Nanobody variants against a DUF4157 domain-containing protein

A histidine sits where a loop runs into a strand in the target, a DUF4157 domain-containing protein from Poribacteria bacterium. The site around it, made mostly of loops and helices, mixes charged, polar and hydrophobic side chains.

Target sequence: MLSIRHWKPLFIQHQPILICLSYLAPIEIHAITLGPIVFSRNKIGAVTKNHESIHFQQYLETLFIGFLLVYLWDWLMGLFKYRDGRKAYFSIRTEQEAYRHQQDLTYLQTGRRRWTWLKE

Starting nanobody: QVQLQESGGGLVQAGGSLRLSCTTSGRTSGLVAYSWFRQAPGEEREFVGAIVWDEEDPYYADSVKGRFTISRDNAKNTFYLQMNSLKTEDTAVYYCAASQNPRFPSTREFYSYWGQGTQVTVSS

Co-folded model of the target and the binder:
Amino acid sequence: MLSIRHWKPLFIQHQPILICLSYLAPIEIHAITLGPIVFSRNKIGAVTKNHESIHFQQYLETLFIGFLLVYLWDWLMGLFKYRDGRKAYFSIRTEQEAYRHQQDLTYLQTGRRRWTWLKE
Amino acid sequence: QVQLQESGGGLVQAGGSLRLSCTTSGRTSGLVAYSWFRQAPGEEREFVGAIVWDEEDPYYADSVKGRFTISRDNAKNTFYLQMNSLKTEDTAVYYCAASQNPRFPSTREFYSYWGQGTQVTVSS
Repeated sequence: MLSIRHWKPLFIQHQPILICLSYLAPIEIHAITLGPIVFSRNKIGAVTKNHESIHFQQYLETLFIGFLLVYLWDWLMGLFKYRDGRKAYFSIRTEQEAYRHQQDLTYLQTGRRRWTWLKE
Repeated sequence: QVQLQESGGGLVQAGGSLRLSCTTSGRTSGLVAYSWFRQAPGEEREFVGAIVWDEEDPYYADSVKGRFTISRDNAKNTFYLQMNSLKTEDTAVYYCAASQNPRFPSTREFYSYWGQGTQVTVSS
């Protein structure tokens, strides 16, 4: 039986969309997960693929729209608390899970519990 | 607990070559991006190039593309900046840096660990 925890996003190498996003969020973005699709500028390695695949599972847990709302909320609260965009970014709970586990390439297969990012 | 040490800086004639080394030590298991930045007197620290763990292609600033090459020797926990066809504009203090962040390898604010810097001076 296929489990939703084993579902993977579609990985697409597409520089123009990342260049556009980098102008809108004045920072150079090299890879990003947008719903079921991971866009990247170059061919990405296993750690980056794992990082973005963790975000795909977070999208699934939050019915996609929910991820965007939580992400924005956490970023805004971080901006308010730290008054620094970089610190705000690292305070985002979904990013904290991804950074904590990106080096563990078996994380999504064996170790991940749903909504673990809610616990900080 | 991560320590970075640059070496290989010095004085070189314009048109010459120099190779910088950055040795990493300590708890490096979470680090995925390794980069070089440089800072000329009176200037902000600027991106030179970066390599992201297990990606095939490094990233380079336009001003050094084609002249500088980044490489890594995992057995020695060392990464390198080979600088060829040096210009007087390349004179700066060169810093190596490391980060957990695979998404923003060219942005200095996302690097957590920095070396002390090594002076590179290119004379005409």

All structures and outcomes were computed rather than measured, with each mutation judged from its predicted interface. Residues are numbered sequentially along each chain, not by an antibody scheme. Each variant was built on and compared with the working design, the best so far. The starting nanobody had no reliable placement on the target.

Variant 1. P105N, in CDR3, was predicted to impair binding. Neither the proline nor the asparagine version settled into a trustworthy complex, so contacts could not explain the difference. The binder kept P105.

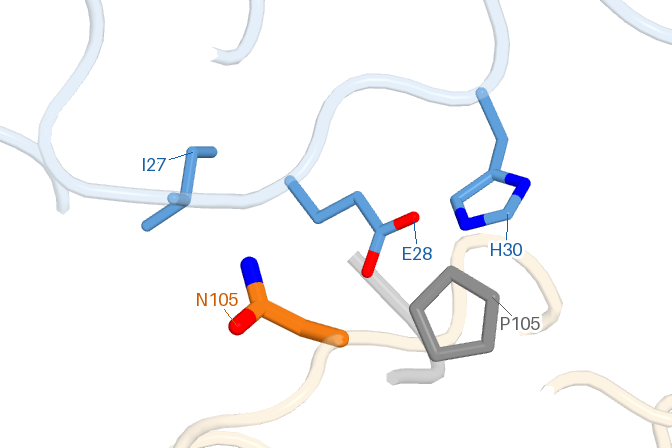
P105N is shown near target I27, E28 and H30, with the old side chain gray, the new one orange and target residues blue. Each close-up shows one of several predicted models, with close polar atoms joined by dashes; only those that persist from model to model count as bonds in the text.

Variant 2. N101S, also in CDR3, was predicted to improve binding and entered the working design. The nanobody now took up a defined position, with the serine hydrogen bonding to target Y99 and resting against it. A more compact side chain may have fitted better, although there were no dependable asparagine contacts for comparison.

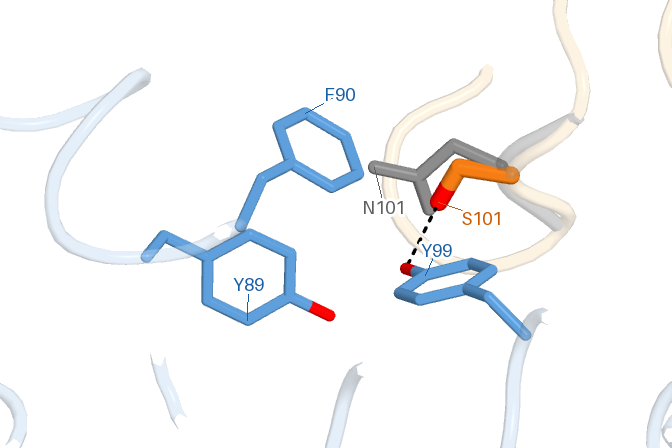
N101S is shown with target Y89, F90 and Y99.

Variant 3. The CDR2 mutation E55L was predicted to be damaging. The glutamate had lain against target I44 and hydrogen bonded to target T48, whereas with leucine the nanobody's placement became uncertain. A leucine side chain cannot hydrogen bond, which suggested that the polar contact mattered. Glutamate stayed.

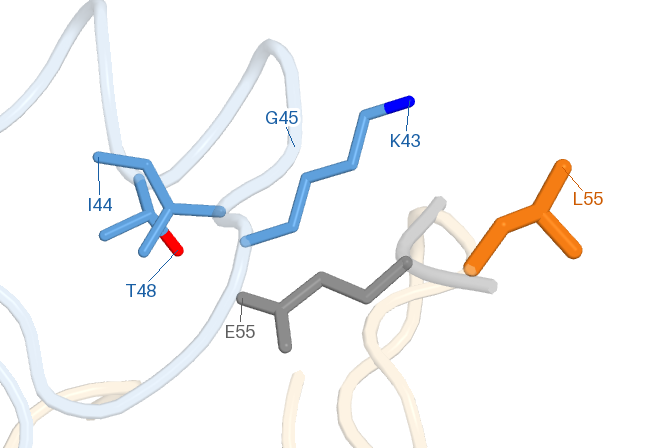
E55L is shown beside target K43, I44, G45 and T48.

Variant 4. F104W, in CDR3, was predicted to diminish binding and was dropped. Phenylalanine had nestled against target I27 and Y89, but the tryptophan variant could not be placed reliably. Its larger ring system may have been too bulky for that hydrophobic patch.

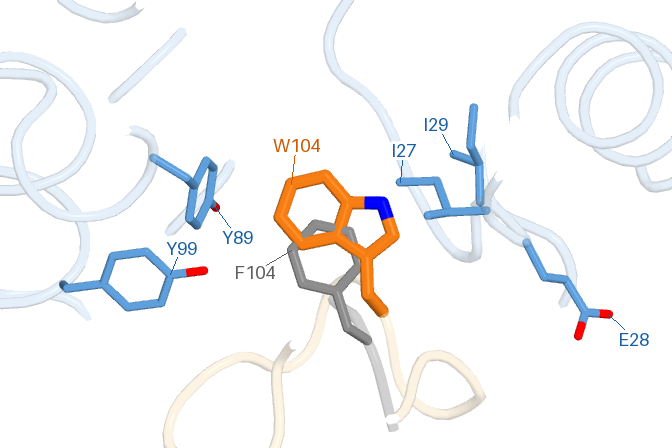
F104W is shown with target I27, E28, I29, Y89 and Y99.

Variant 5. The CDR3 pair P102T/P105F was predicted to be advantageous, and both mutations were carried forward. Like the prolines before them, threonine touched target T48 and phenylalanine touched target H30. Elsewhere, binder E55 and R103 gained hydrogen bonds to the backbone of target G45 and A31, respectively, while binder Y59 left target H30 and binder R103 lost its hydrogen bond to target Y89. Removing the rigid prolines may have let the loop settle differently, but neither mutation could be credited alone.

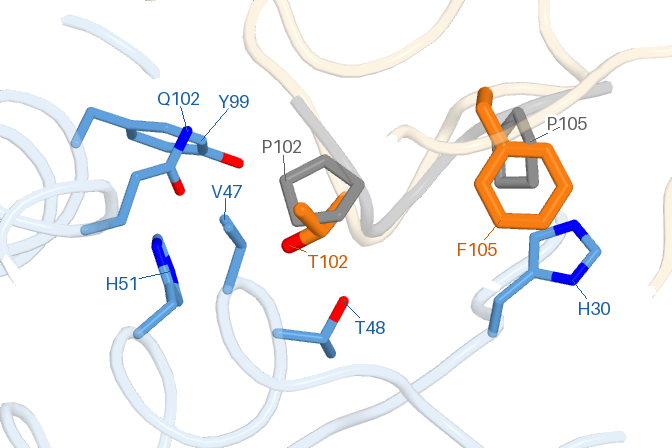
P102T/P105F is shown with target residues including H30, T48, H51 and Y99.

Variant 6. Binding was predicted to diminish with T102I in CDR3. Isoleucine kept the contact with target T48, reached target H51 and formed a backbone hydrogen bond to target Y99. However, binder V32, E55 and Q100 lost contacts with target Q103, G45 and Q102, respectively. The added bulk perhaps shifted the surrounding loops, and threonine was retained.

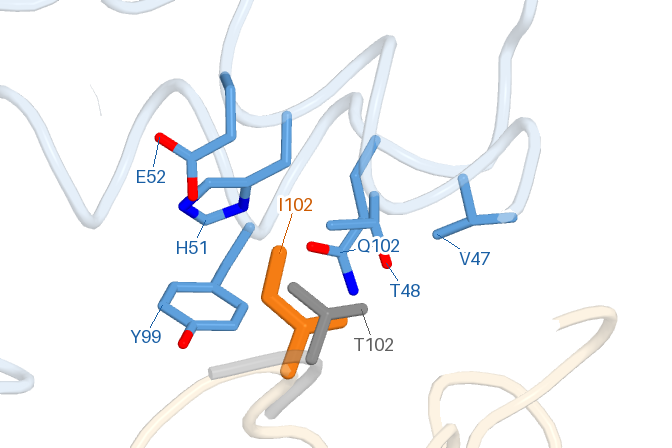
T102I is shown among target residues including T48, H51, Y99 and Q102.

Variant 7. V52Y, in CDR2, was predicted to boost binding greatly and joined the working design. Valine had made no consistent contact, whereas tyrosine reached target H30, plausibly because its longer, flat side chain suited the histidine ring. Binder E55 also gained a hydrogen bond to that histidine, and binder D54 to the backbone of target V47. Binder V32 replaced binder W53 against target V47, and the CDR1 contacts with target Q103 were lost.

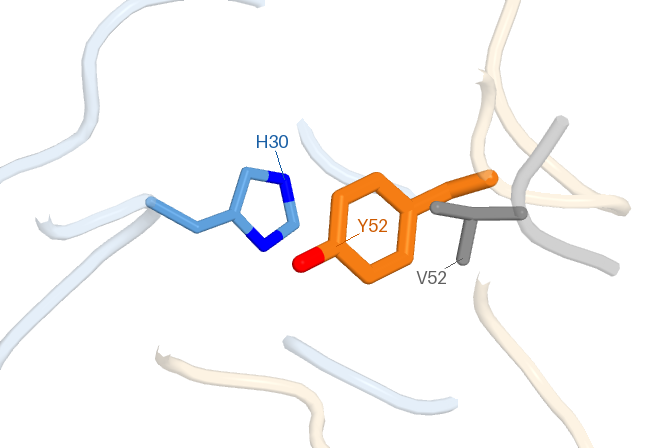
V52Y is shown next to target H30.

Variant 8. The CDR3 mutation R103Y was predicted to be severely damaging. Arginine had formed salt bridges with target E52 and E95 and hydrogen bonds to target Y71, Y89 and the A31 backbone. Tyrosine preserved the backbone pairing with target H30 and made its own hydrogen bonds to target E52 and H55, but the salt bridges vanished. A neutral ring apparently could not replace a positive charge in this acidic spot, so arginine stayed.

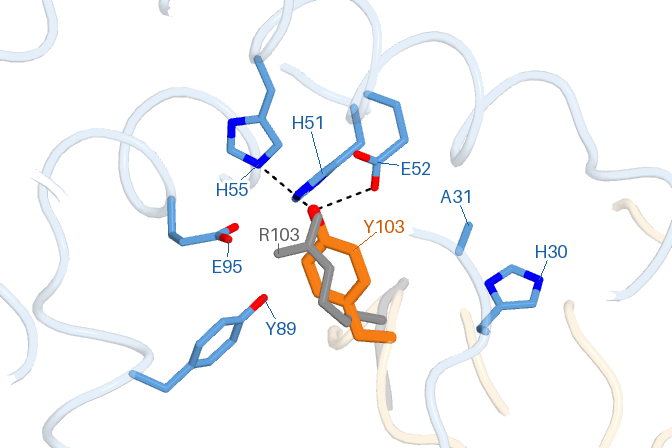
R103Y is shown with target residues including H30, E52, H55, Y89 and E95.

Variant 9. F105I, in CDR3, was predicted to impair binding sharply and was discarded. Phenylalanine had by now spread across target E28, I29, H30 and R41, while isoleucine held no lasting contact. New hydrogen bonds elsewhere, including binder Y59 to target H30, did not compensate. Hydrophobicity alone seemed insufficient without the ring's reach and breadth.

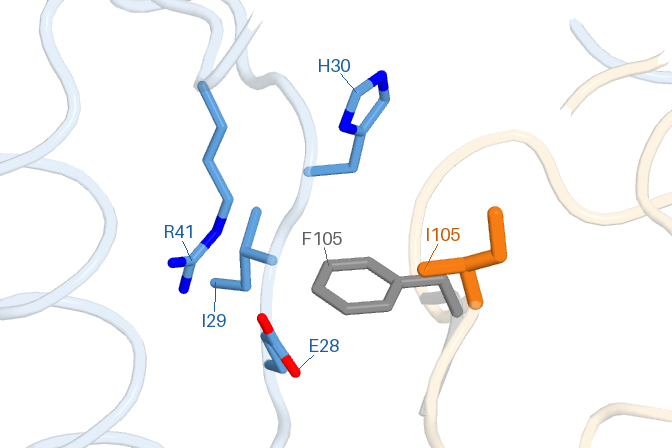
F105I is shown beside target E28, I29, H30 and R41.

Variant 10. With S101V in CDR3, binding was predicted to improve, and valine was carried forward. The position traded its hydrogen bond to target Y99 for packing against target F90, a natural partner for a small nonpolar side chain. Binder G30 regained a backbone hydrogen bond to target Q103. Binder R103 gained hydrogen bonds to target H55 and Y99 while giving up other contacts, so the benefit may not have been purely local.

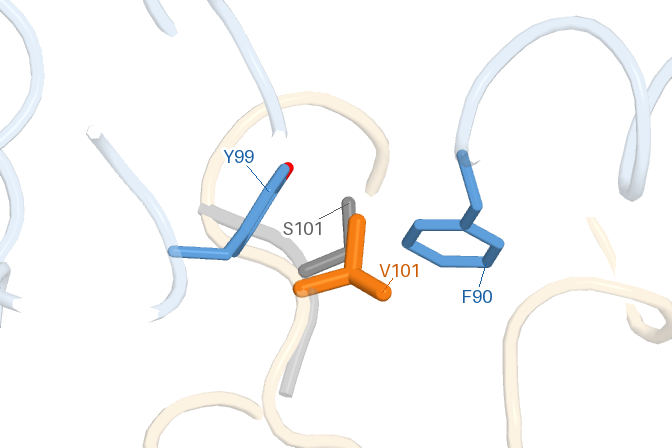
S101V is shown with target F90 and Y99.

Variant 11. Y59S/F105M, spanning CDR2 and CDR3, was predicted to diminish binding greatly. Serine still hydrogen bonded to target N42 but lost the tyrosine's packing against target H30, R41 and N42. Methionine touched only target H30. The loss of aromatic surface was a likely cause, though the cost could not be divided between the mutations. Neither was kept.

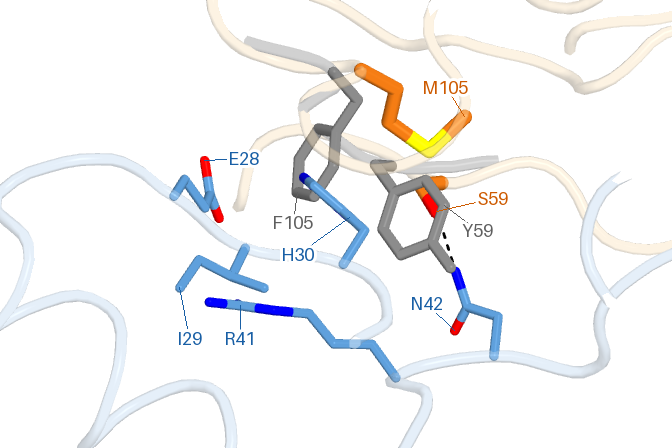
Y59S/F105M is shown with target E28, I29, H30, R41 and N42.

Variant 12. D57N, in CDR2, was predicted to be tolerated, with binding about unchanged. Asparagine leaned on target N42 just as the similarly shaped aspartate had, suggesting that the negative charge mattered little. The working design kept aspartate.

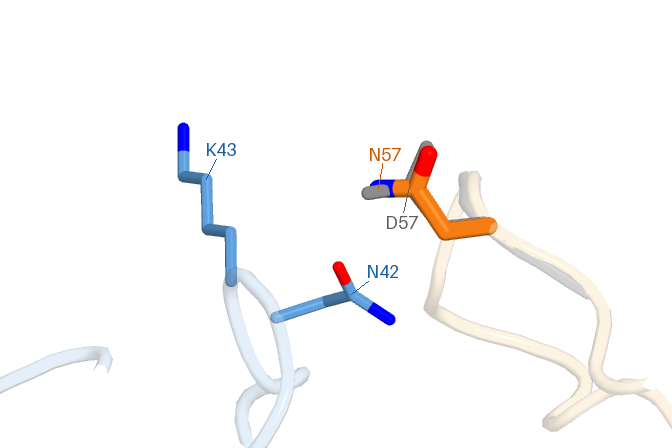
D57N is shown near target N42 and K43.

Variant 13. The CDR2 mutation Y52T was predicted to be highly damaging. Threonine, like valine earlier, made no stable contact with the target. Binder E55 also lost its hydrogen bond to target H30, and binder D57 and Y59 came away from target N42 and R41, respectively. Short branched side chains appeared unable to span the gap to the histidine, and tyrosine remained.

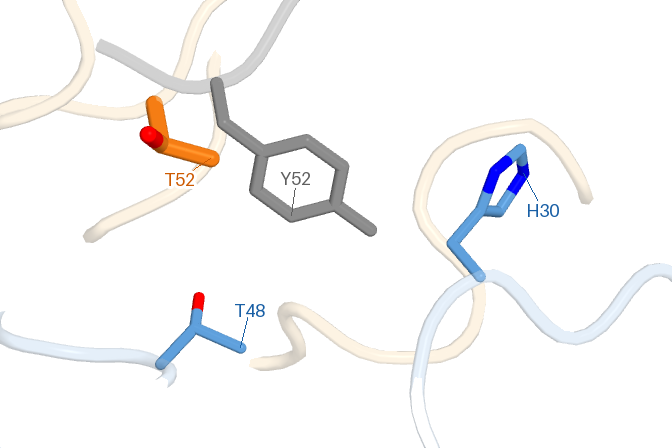
Y52T is shown with target H30 and T48.

Variant 14. S106R, in CDR3, was predicted to impair binding and was set aside. Arginine kept the serine's contact with target E28 and added a salt bridge to it, so the contacts did not account for the result.

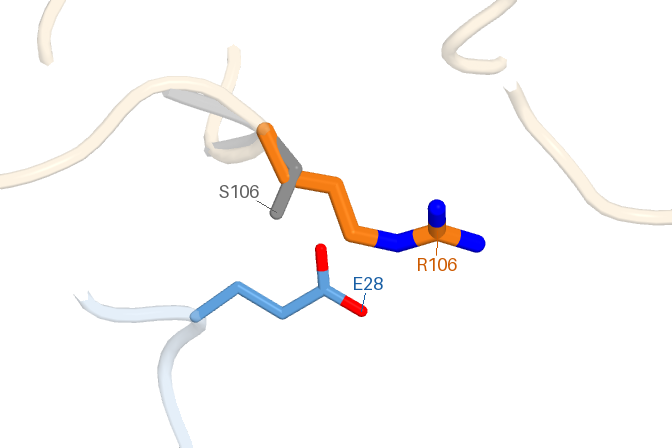
S106R is shown beside target E28.

Variant 15. E109G, in CDR3, was predicted to leave binding essentially unchanged. The backbone hydrogen bond to target R86 gave way to only a glancing contact, implying that it had contributed little. Glutamate stayed in the working design.

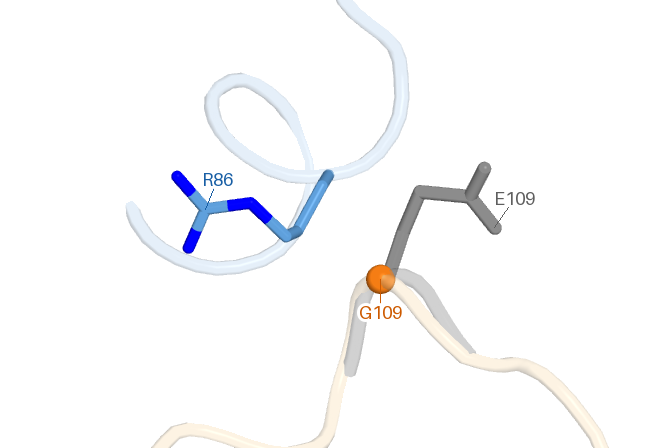
E109G is shown next to target R86.

The best design overall was variant 10, which carried V52Y/N101V/P102T/P105F relative to the start. It was predicted to bind far better than the starting nanobody, and its interface was modelled with confidence.

Final nanobody: QVQLQESGGGLVQAGGSLRLSCTTSGRTSGLVAYSWFRQAPGEEREFVGAIYWDEEDPYYADSVKGRFTISRDNAKNTFYLQMNSLKTEDTAVYYCAASQVTRFFSTREFYSYWGQGTQVTVSS

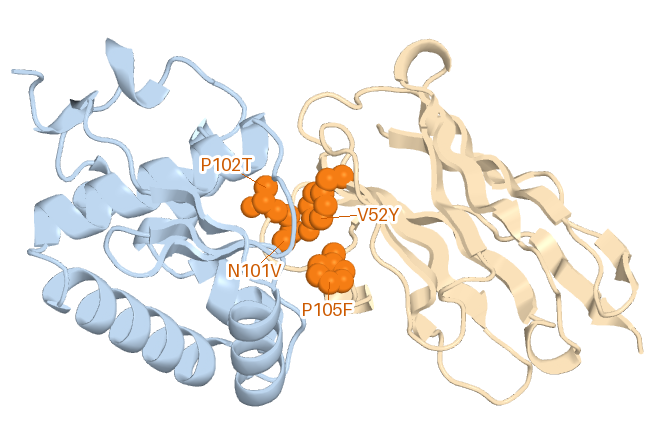
The whole final complex is shown with the target pale blue, the binder pale orange and the side chains that differ from the start as orange spheres.

For this target, the predictions favored aromatic side chains gathered around target H30. Binder Y52 and F105 were each supported by single mutations, while Y59 was tested only in a pair. They also favored arginine at binder position 103, pairing its backbone with target H30 and its charge with target E52 and E95.

Around that core, the preferred binder residues were a compact valine at 101 against target F90, threonine at 102 hydrogen bonding to target H51, phenylalanine at 104 against target I27, I29 and Y89, and glutamate at 55 hydrogen bonding to target H30 and the G45 backbone. Binder positions 57 and 109 tolerated the replacements tried.

The predictions argued against removing the rings around the histidine, replacing binder R103 with a neutral ring, making binder position 55 hydrophobic, or enlarging binder T102 or F104. Arginine at binder position 106 was also disfavored, so an added salt bridge did not by itself mean better predicted binding.